User: The target is a GAF domain-containing protein from Actinomycetes, and the binder is a nanobody. Where do they meet?

Target sequence: MRSRVVPDDGRRAVGRALALGVVGVGGRLDAEPADLAAAVAAVATRHDERTAARLERFAAVPDGAEAWTRDADGVFHRGVLTGGWRHDPDPLAWELDLTHVRPCRWDAAAPPPAVVEAFARGGLNFQRVRRA

Starting nanobody: EVQLVESGGGLVQAGGSLRLFCAASGFTISTQTMAWLRQAPGKRREWVAMIFDSGSIRYADSVKDRFTISRDNAKNTVSLQMNSLKPEDTAIYFCAAFDGKYYYSVEEATHWGQGTQVTVSS

This is the structural model for those sequences.
Amino acid sequence: MRSRVVPDDGRRAVGRALALGVVGVGGRLDAEPADLAAAVAAVATRHDERTAARLERFAAVPDGAEAWTRDADGVFHRGVLTGGWRHDPDPLAWELDLTHVRPCRWDAAAPPPAVVEAFARGGLNFQRVRRA
Amino acid sequence: EVQLVESGGGLVQAGGSLRLFCAASGFTISTQTMAWLRQAPGKRREWVAMIFDSGSIRYADSVKDRFTISRDNAKNTVSLQMNSLKPEDTAIYFCAAFDGKYYYSVEEATHWGQGTQVTVSS
């Protein structure tokens, strides 16, 4: 039996994020934006204002902020954001809806209970930690 | 036993058109992400067009609005219609198939054709 996990698009996006050392949010665009302001404006038009606001907030997160994810094997990873927003033009990023990204250093780690609970509800690719 | 065979390459004048074909055997193309890539002399191989297993289609910016990827499930083929060709499009064109949900870059194709030469003269 081929025992590759057959995950939803979220699991593939997390796999790419871990492999490339990034964290991201969705918001597919039809053309490469010139900068963040153009990206936010384009997301507002192509999707909606809520999605654009999410991108703007994501881009404004300070370097050094902590993020969490859970891979297809159920292993939790702690990430530290290490740089600013960029748009990923790779067609695979588009297919996985992971085109707005920031550099992120990931390490496997035991998650706090709040992170475990957030991921137990499902539908979550990345969880930013703000406070305990 | 998966085999991809490209055809339709050749010499064409700038502004002309050419249609490439990729015949697949050993699998059904409708279940695979398929791509055309190209490699110009002295350059890295680059993706040109992709058609995903979801049906989504993506083009590289350099060929957008000039090239069209399509598949014919009845003939088990993928094609690339290339219009308004430029000398910069001169390259060996490769057909590629991707392992469904577990690839992380366009260079991780599981199957490749041998390539077909396209030469665009000015």

Advisor: The site spans two helical stretches of the target, one carrying Gly15, Arg16 and Ala19, the other Pro91, Leu92, Trp94 and Glu95. The nanobody's CDR3 reaches both, while CDR2 and framework Trp47 meet the second. Numbering runs sequentially along each chain, without an antibody scheme. All structures and binding effects here are computed, not measured.

User: What does Tyr102 to Glu do in the nanobody?

Advisor: Tyr102, in CDR3, has no stable target contact. Predicted affinity is essentially unchanged, so the starting design remains the incumbent, the best so far. Glu finds no partner either, and binder Val106 loses contact with target Leu92.

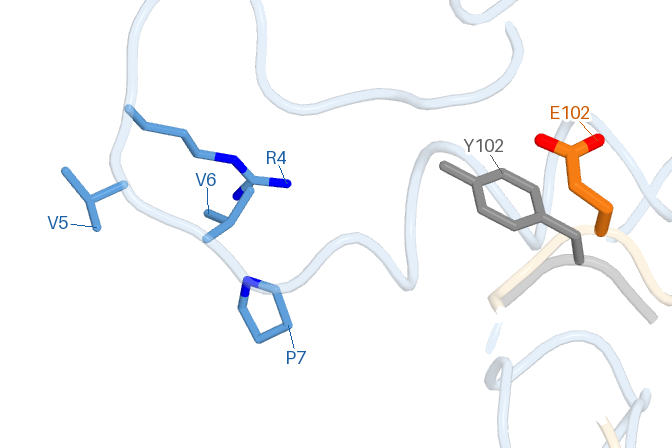
Tyr102 to Glu near target Arg4 through Pro7, with the old side chain gray, the new one orange and target residues blue. Only one of the repeated predictions is pictured each time, with dashes for its possible hydrogen bonds; the discussion ignores those that don't recur across predictions.

User: And Tyr102 to Asn?

Advisor: Replacing the same unengaged tyrosine, this variant scores above the start and becomes the incumbent. Asn makes no lasting contact, and binder Val106 again leaves target Leu92, so the contacts do not explain the gain.

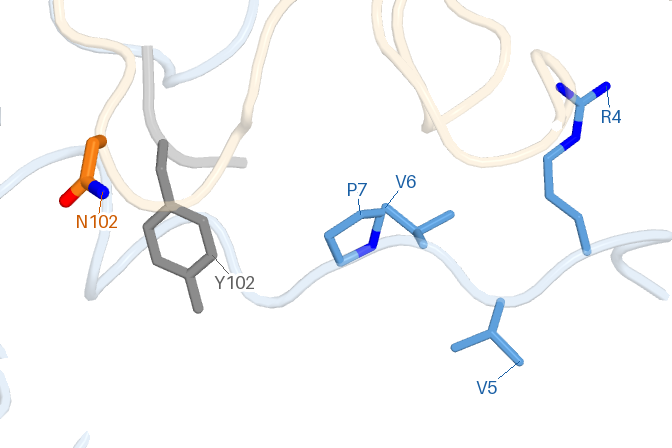
Tyr102 to Asn near target Arg4 through Pro7.

User: What about Phe52 to His?

Advisor: Phe52, in CDR2, rests against target Pro91, Leu92 and Glu95. Predicted affinity is much lower, and no reliable pose emerges. The smaller, more polar ring probably cannot reproduce that packing.

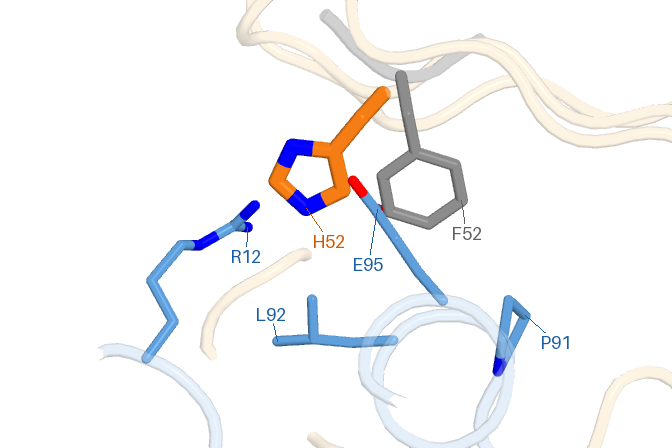
Phe52 to His beside target Pro91, Leu92 and Glu95.

User: Val106 to Pro?

Advisor: Val106, in CDR3, touches target Pro91. The predicted effect is negative, so Val stays. Proline keeps that contact, but its constrained backbone may suit the loop less well.

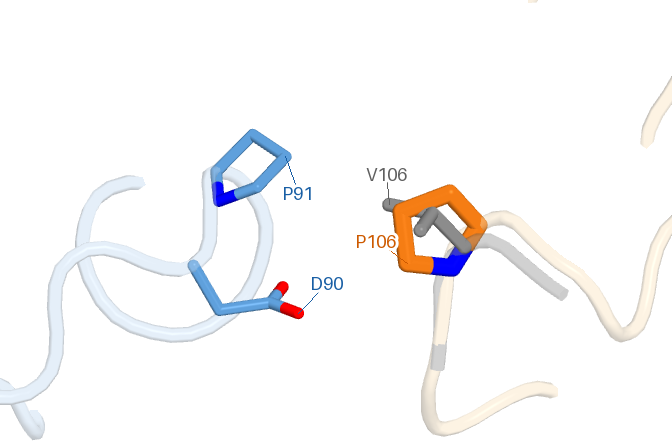
Val106 to Pro beside target Asp90 and Pro91.

User: How about Met50 to Phe with Lys101 to Tyr?

Advisor: Met50, in CDR2, contacts target Pro91, while Lys101, in CDR3, has no regular partner. The modelled interface improves, and both substitutions carry forward. Phe50 covers target Pro91 and Leu92, and Tyr101 grazes target Arg11 and Arg12. Binder Gly100 and Tyr103 gain backbone hydrogen bonds to target Arg12 and Arg16, respectively, and Tyr103 also packs against Arg12. Broader hydrophobic coverage or a better seated CDR3 could explain the gain, but neither substitution can be credited alone.

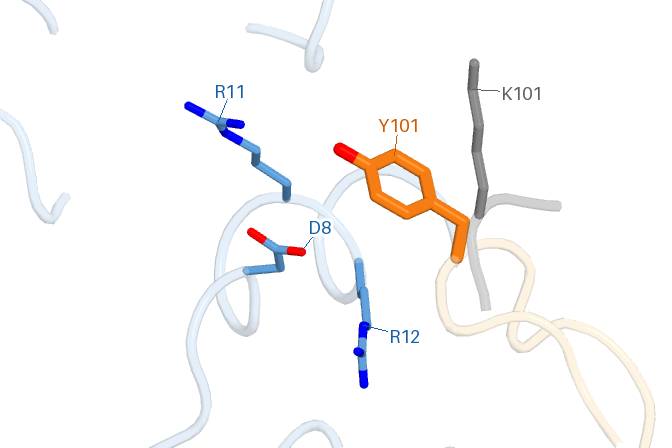
Lys101 to Tyr near target Asp8, Arg11 and Arg12.

User: Ser54 to Arg?

Advisor: Ser54, in CDR2, hydrogen-bonds to target Glu95. The variant scores about level with the incumbent, so Ser stays. Arg forms salt bridges with target Asp9 and Glu95 and touches Val6. Its closeness to positively charged target Arg12, and lost packing between binder Arg58 and target Pro91, may cancel those gains.

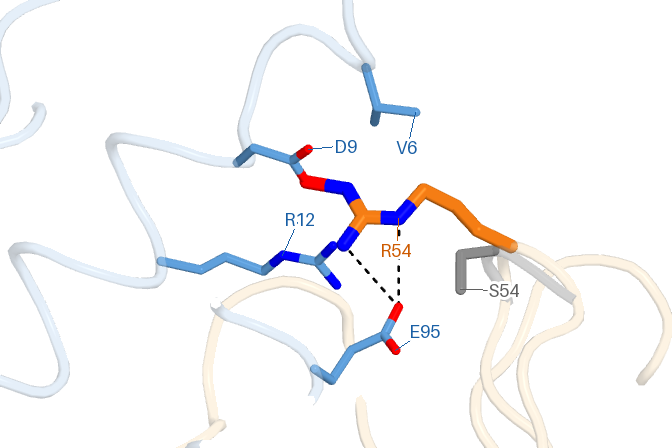
Ser54 to Arg among target Val6, Asp9, Arg12 and Glu95.

User: And Ser56 to Arg?

Advisor: This CDR2 serine also hydrogen-bonds to target Glu95. Predicted affinity is higher, making this variant the incumbent. Arg56 forms a salt bridge with Glu95 and lies against target Trp94 and Arg28, despite the latter's like charge. Binder Phe52 trades target Leu92 for Trp94, and binder Arg58 gains a hydrogen bond to the backbone of target Asp30. Charge pairing and added packing plausibly outweigh the repulsion.

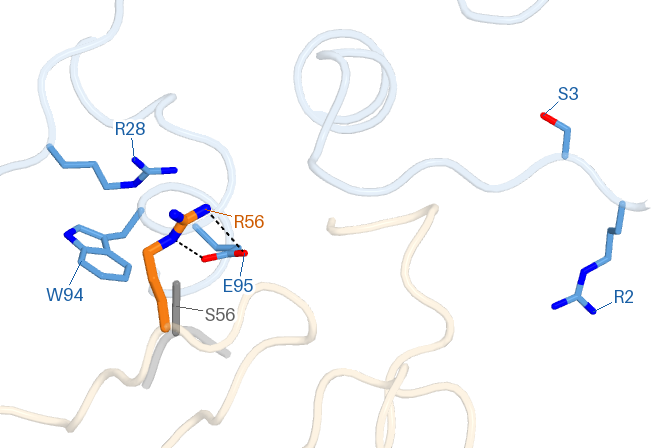
Ser56 to Arg beside target Arg28, Trp94 and Glu95.

User: What happens with Thr31 to Tyr?

Advisor: Thr31, in CDR1, has no persistent target contact. The variant scores far below the incumbent and cannot be placed confidently on the target. The contacts offer no explanation.

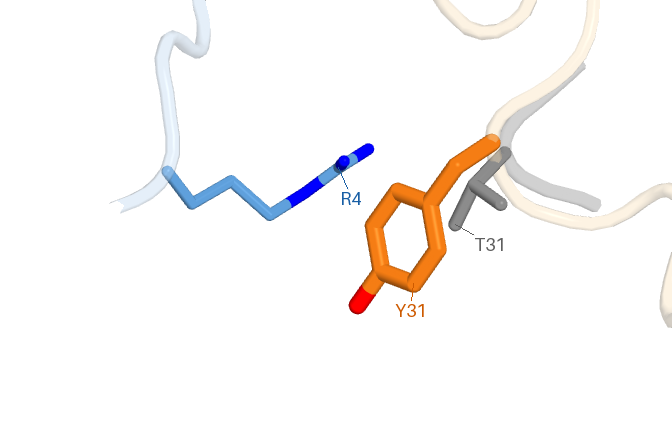
Thr31 to Tyr, laid onto the incumbent's pose near target Arg4.

User: Arg58 to Asn?

Advisor: Arg58, in CDR2, bonds to the target's Asp30 backbone and leans on Trp94. The predicted effect is strongly negative, leaving the pose uncertain. Asn is probably too short to serve both partners.

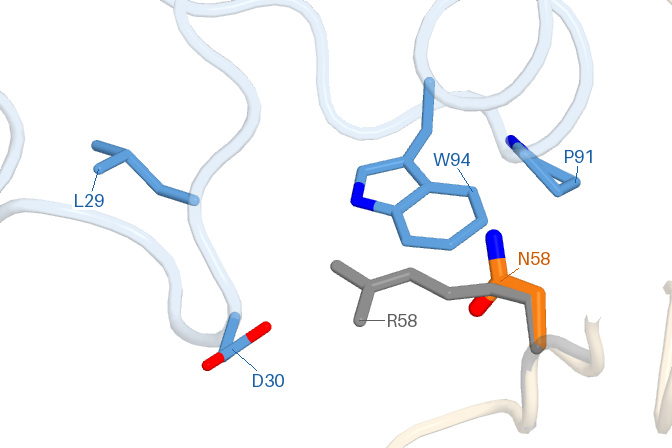
Arg58 to Asn, overlaid on the incumbent's pose beside target Asp30 and Trp94.

User: Asp53 to Asn?

Advisor: Asp53, in CDR2, forms a salt bridge with target Arg12 while sitting near negatively charged Glu95. The variant is far inferior by the score, with no dependable pose. This suggests that the salt bridge matters more than relief from the neighbouring like charge.

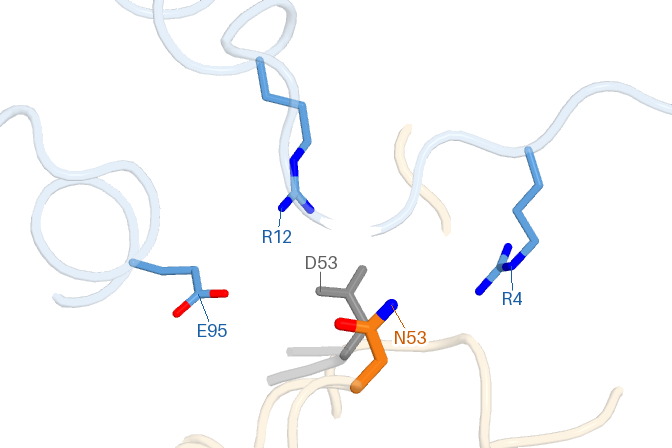
Asp53 to Asn, laid onto the incumbent's pose near target Arg12 and Glu95.

User: What about Thr31 to Asp with Arg56 to Ser?

Advisor: Thr31 lacks a steady partner, whereas Arg56 engages target Arg28, Trp94 and Glu95. The modelled interface deteriorates sharply. Asp31 remains unengaged and Ser56 only brushes Trp94. Binder Phe52 loses target Trp94 and binder Arg58 loses its bond to target Asp30, although binder Tyr101 picks up target Pro7. Removing Arg56 likely contributes, but Asp31's share is unknown.

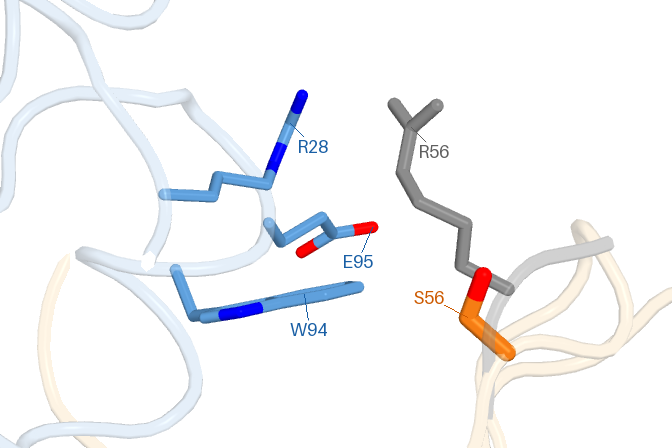
Arg56 to Ser beside target Arg28, Trp94 and Glu95.

User: Asp53 to Glu with Ser105 to Glu?

Advisor: Asp53 pairs with target Arg12, and Ser105, in CDR3, lightly touches target Leu92. Predicted affinity is far lower, and the pose is unresolved. A longer acid might misalign the salt bridge, or a charge might be unwelcome beside leucine; this variant cannot separate the two.

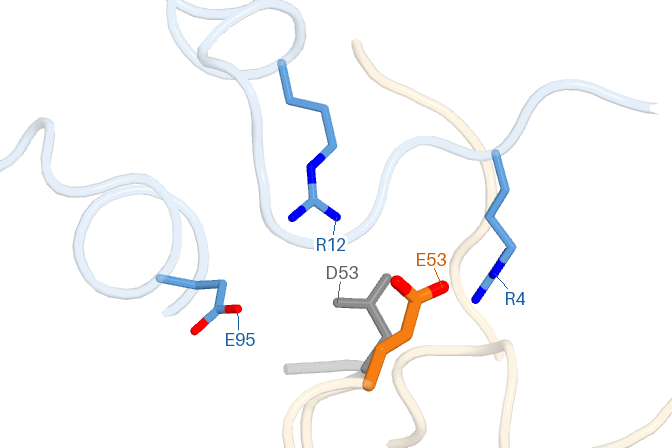
Asp53 to Glu, overlaid on the incumbent's pose near target Arg12 and Glu95.

User: Phe52 to Val?

Advisor: Phe52 now lies against target Pro91, Trp94 and Glu95. This variant scores far below the incumbent and has no trustworthy placement. Valine is hydrophobic but probably too small to span that surface.

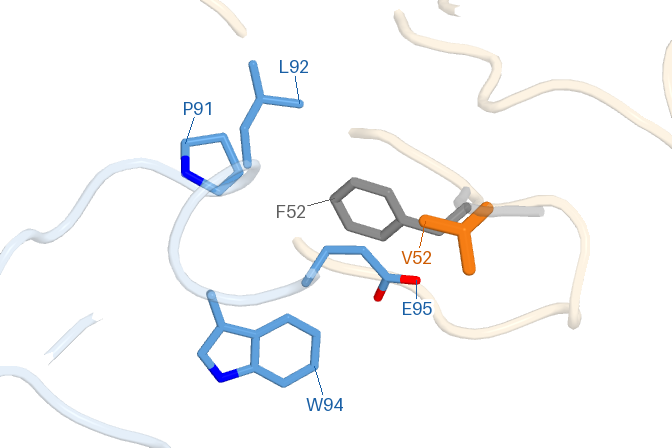
Phe52 to Val, laid onto the incumbent's pose beside target Pro91, Trp94 and Glu95.

User: How does Tyr104 to Phe fare?

Advisor: Tyr104, in CDR3, covers target Gly15, Arg16 and Ala19, with a backbone hydrogen bond to Arg16. The variant is inferior by the score. Phe retains everything except the Gly15 contact, suggesting that the hydroxyl helps complete the fit against this helix.

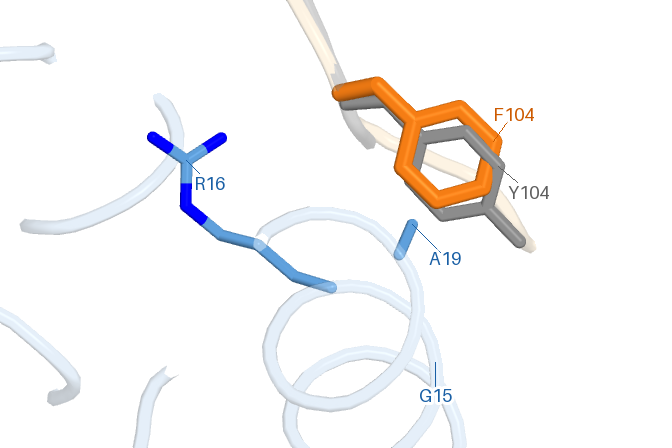
Tyr104 to Phe beside target Gly15, Arg16 and Ala19.

User: Phe52 to Lys?

Advisor: This replaces the ring that meets target Pro91, Trp94 and Glu95. The predicted effect is strongly negative, and no convincing pose results. Lysine could in principle pair with Glu95, but a flexible, charged chain seems a poor replacement for a flat, nonpolar face.

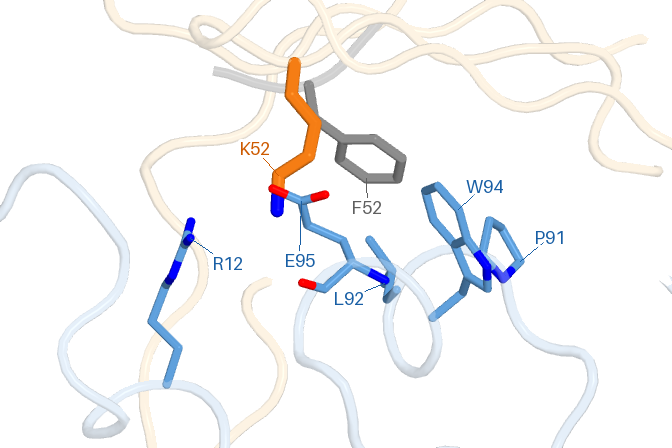
Phe52 to Lys, overlaid on the incumbent's pose beside target Pro91, Trp94 and Glu95.

User: Arg56 to Ser with Val106 to Pro?

Advisor: Arg56 contacts target Arg28, Trp94 and Glu95, and Val106 at this stage touches target Pro91 and Leu92. Predicted affinity is much lower, with no reliable pose. Ser56 and Pro106 each score below the residue they replace in earlier single comparisons, so both probably contribute.

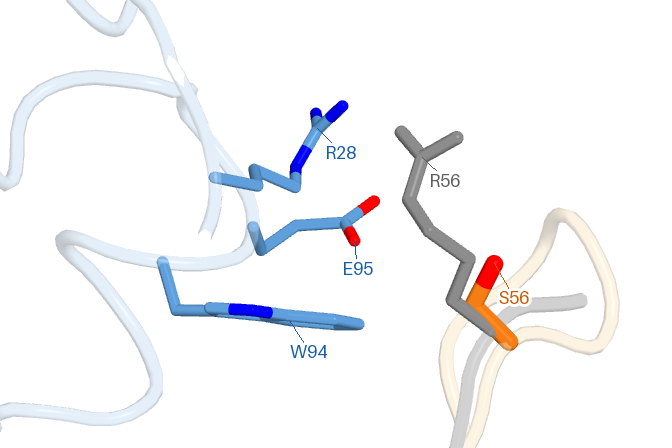
Arg56 to Ser, laid onto the incumbent's pose beside target Arg28, Trp94 and Glu95.

User: Phe50 to Trp?

Advisor: Phe50 sits against target Pro91 and Leu92. The modelled interface deteriorates greatly. Trp keeps both contacts, but binder Phe52, Arg56 and Arg58 lose their respective contacts with target Trp94, Arg28 and Asp30. The bulkier ring may push the rest of CDR2 out of position.

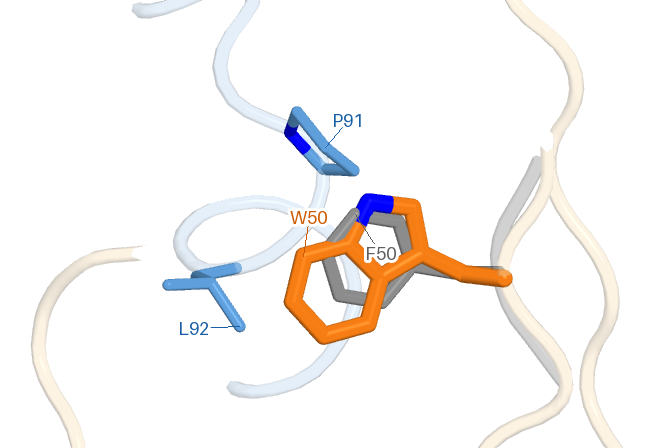
Phe50 to Trp beside target Pro91 and Leu92.

User: Which design ranks highest overall?

Advisor: The incumbent carrying Met50 to Phe, Ser56 to Arg, Lys101 to Tyr and Tyr102 to Asn. It scores far above the start, and its interface is predicted with confidence.

Its sequence: EVQLVESGGGLVQAGGSLRLFCAASGFTISTQTMAWLRQAPGKRREWVAFIFDSGRIRYADSVKDRFTISRDNAKNTVSLQMNSLKPEDTAIYFCAAFDGYNYYSVEEATHWGQGTQVTVSS

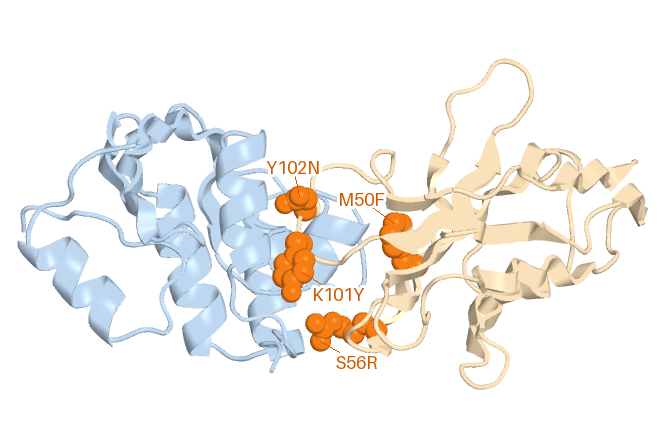
The whole final complex, with the target pale blue, the binder pale orange and side chains that differ from the start as orange spheres.

User: What does this target want from a binder?

Advisor: The predictions favor closely fitted hydrophobic packing around target Pro91, Leu92 and Trp94, supplied by binder Trp47, Phe50, Phe52 and Val106. Around that patch they favor well placed polar partners: binder Asp53 for target Arg12, binder Ser54 and Arg56 for target Glu95, and binder Arg58 for the target's Asp30 backbone. In CDR3, Tyr103 bridges the two helices and Tyr104 covers the one bearing target Arg16. Asn is preferred at binder position 102, for no evident structural reason.

In the binder, the predictions argue against smaller or charged replacements for Phe52, Trp at 50, Asn at 53 or 58, a return to Ser at 56, Phe at 104 and Pro at 106. They also disfavor Tyr at 31, even though the threonine there makes no stable contact.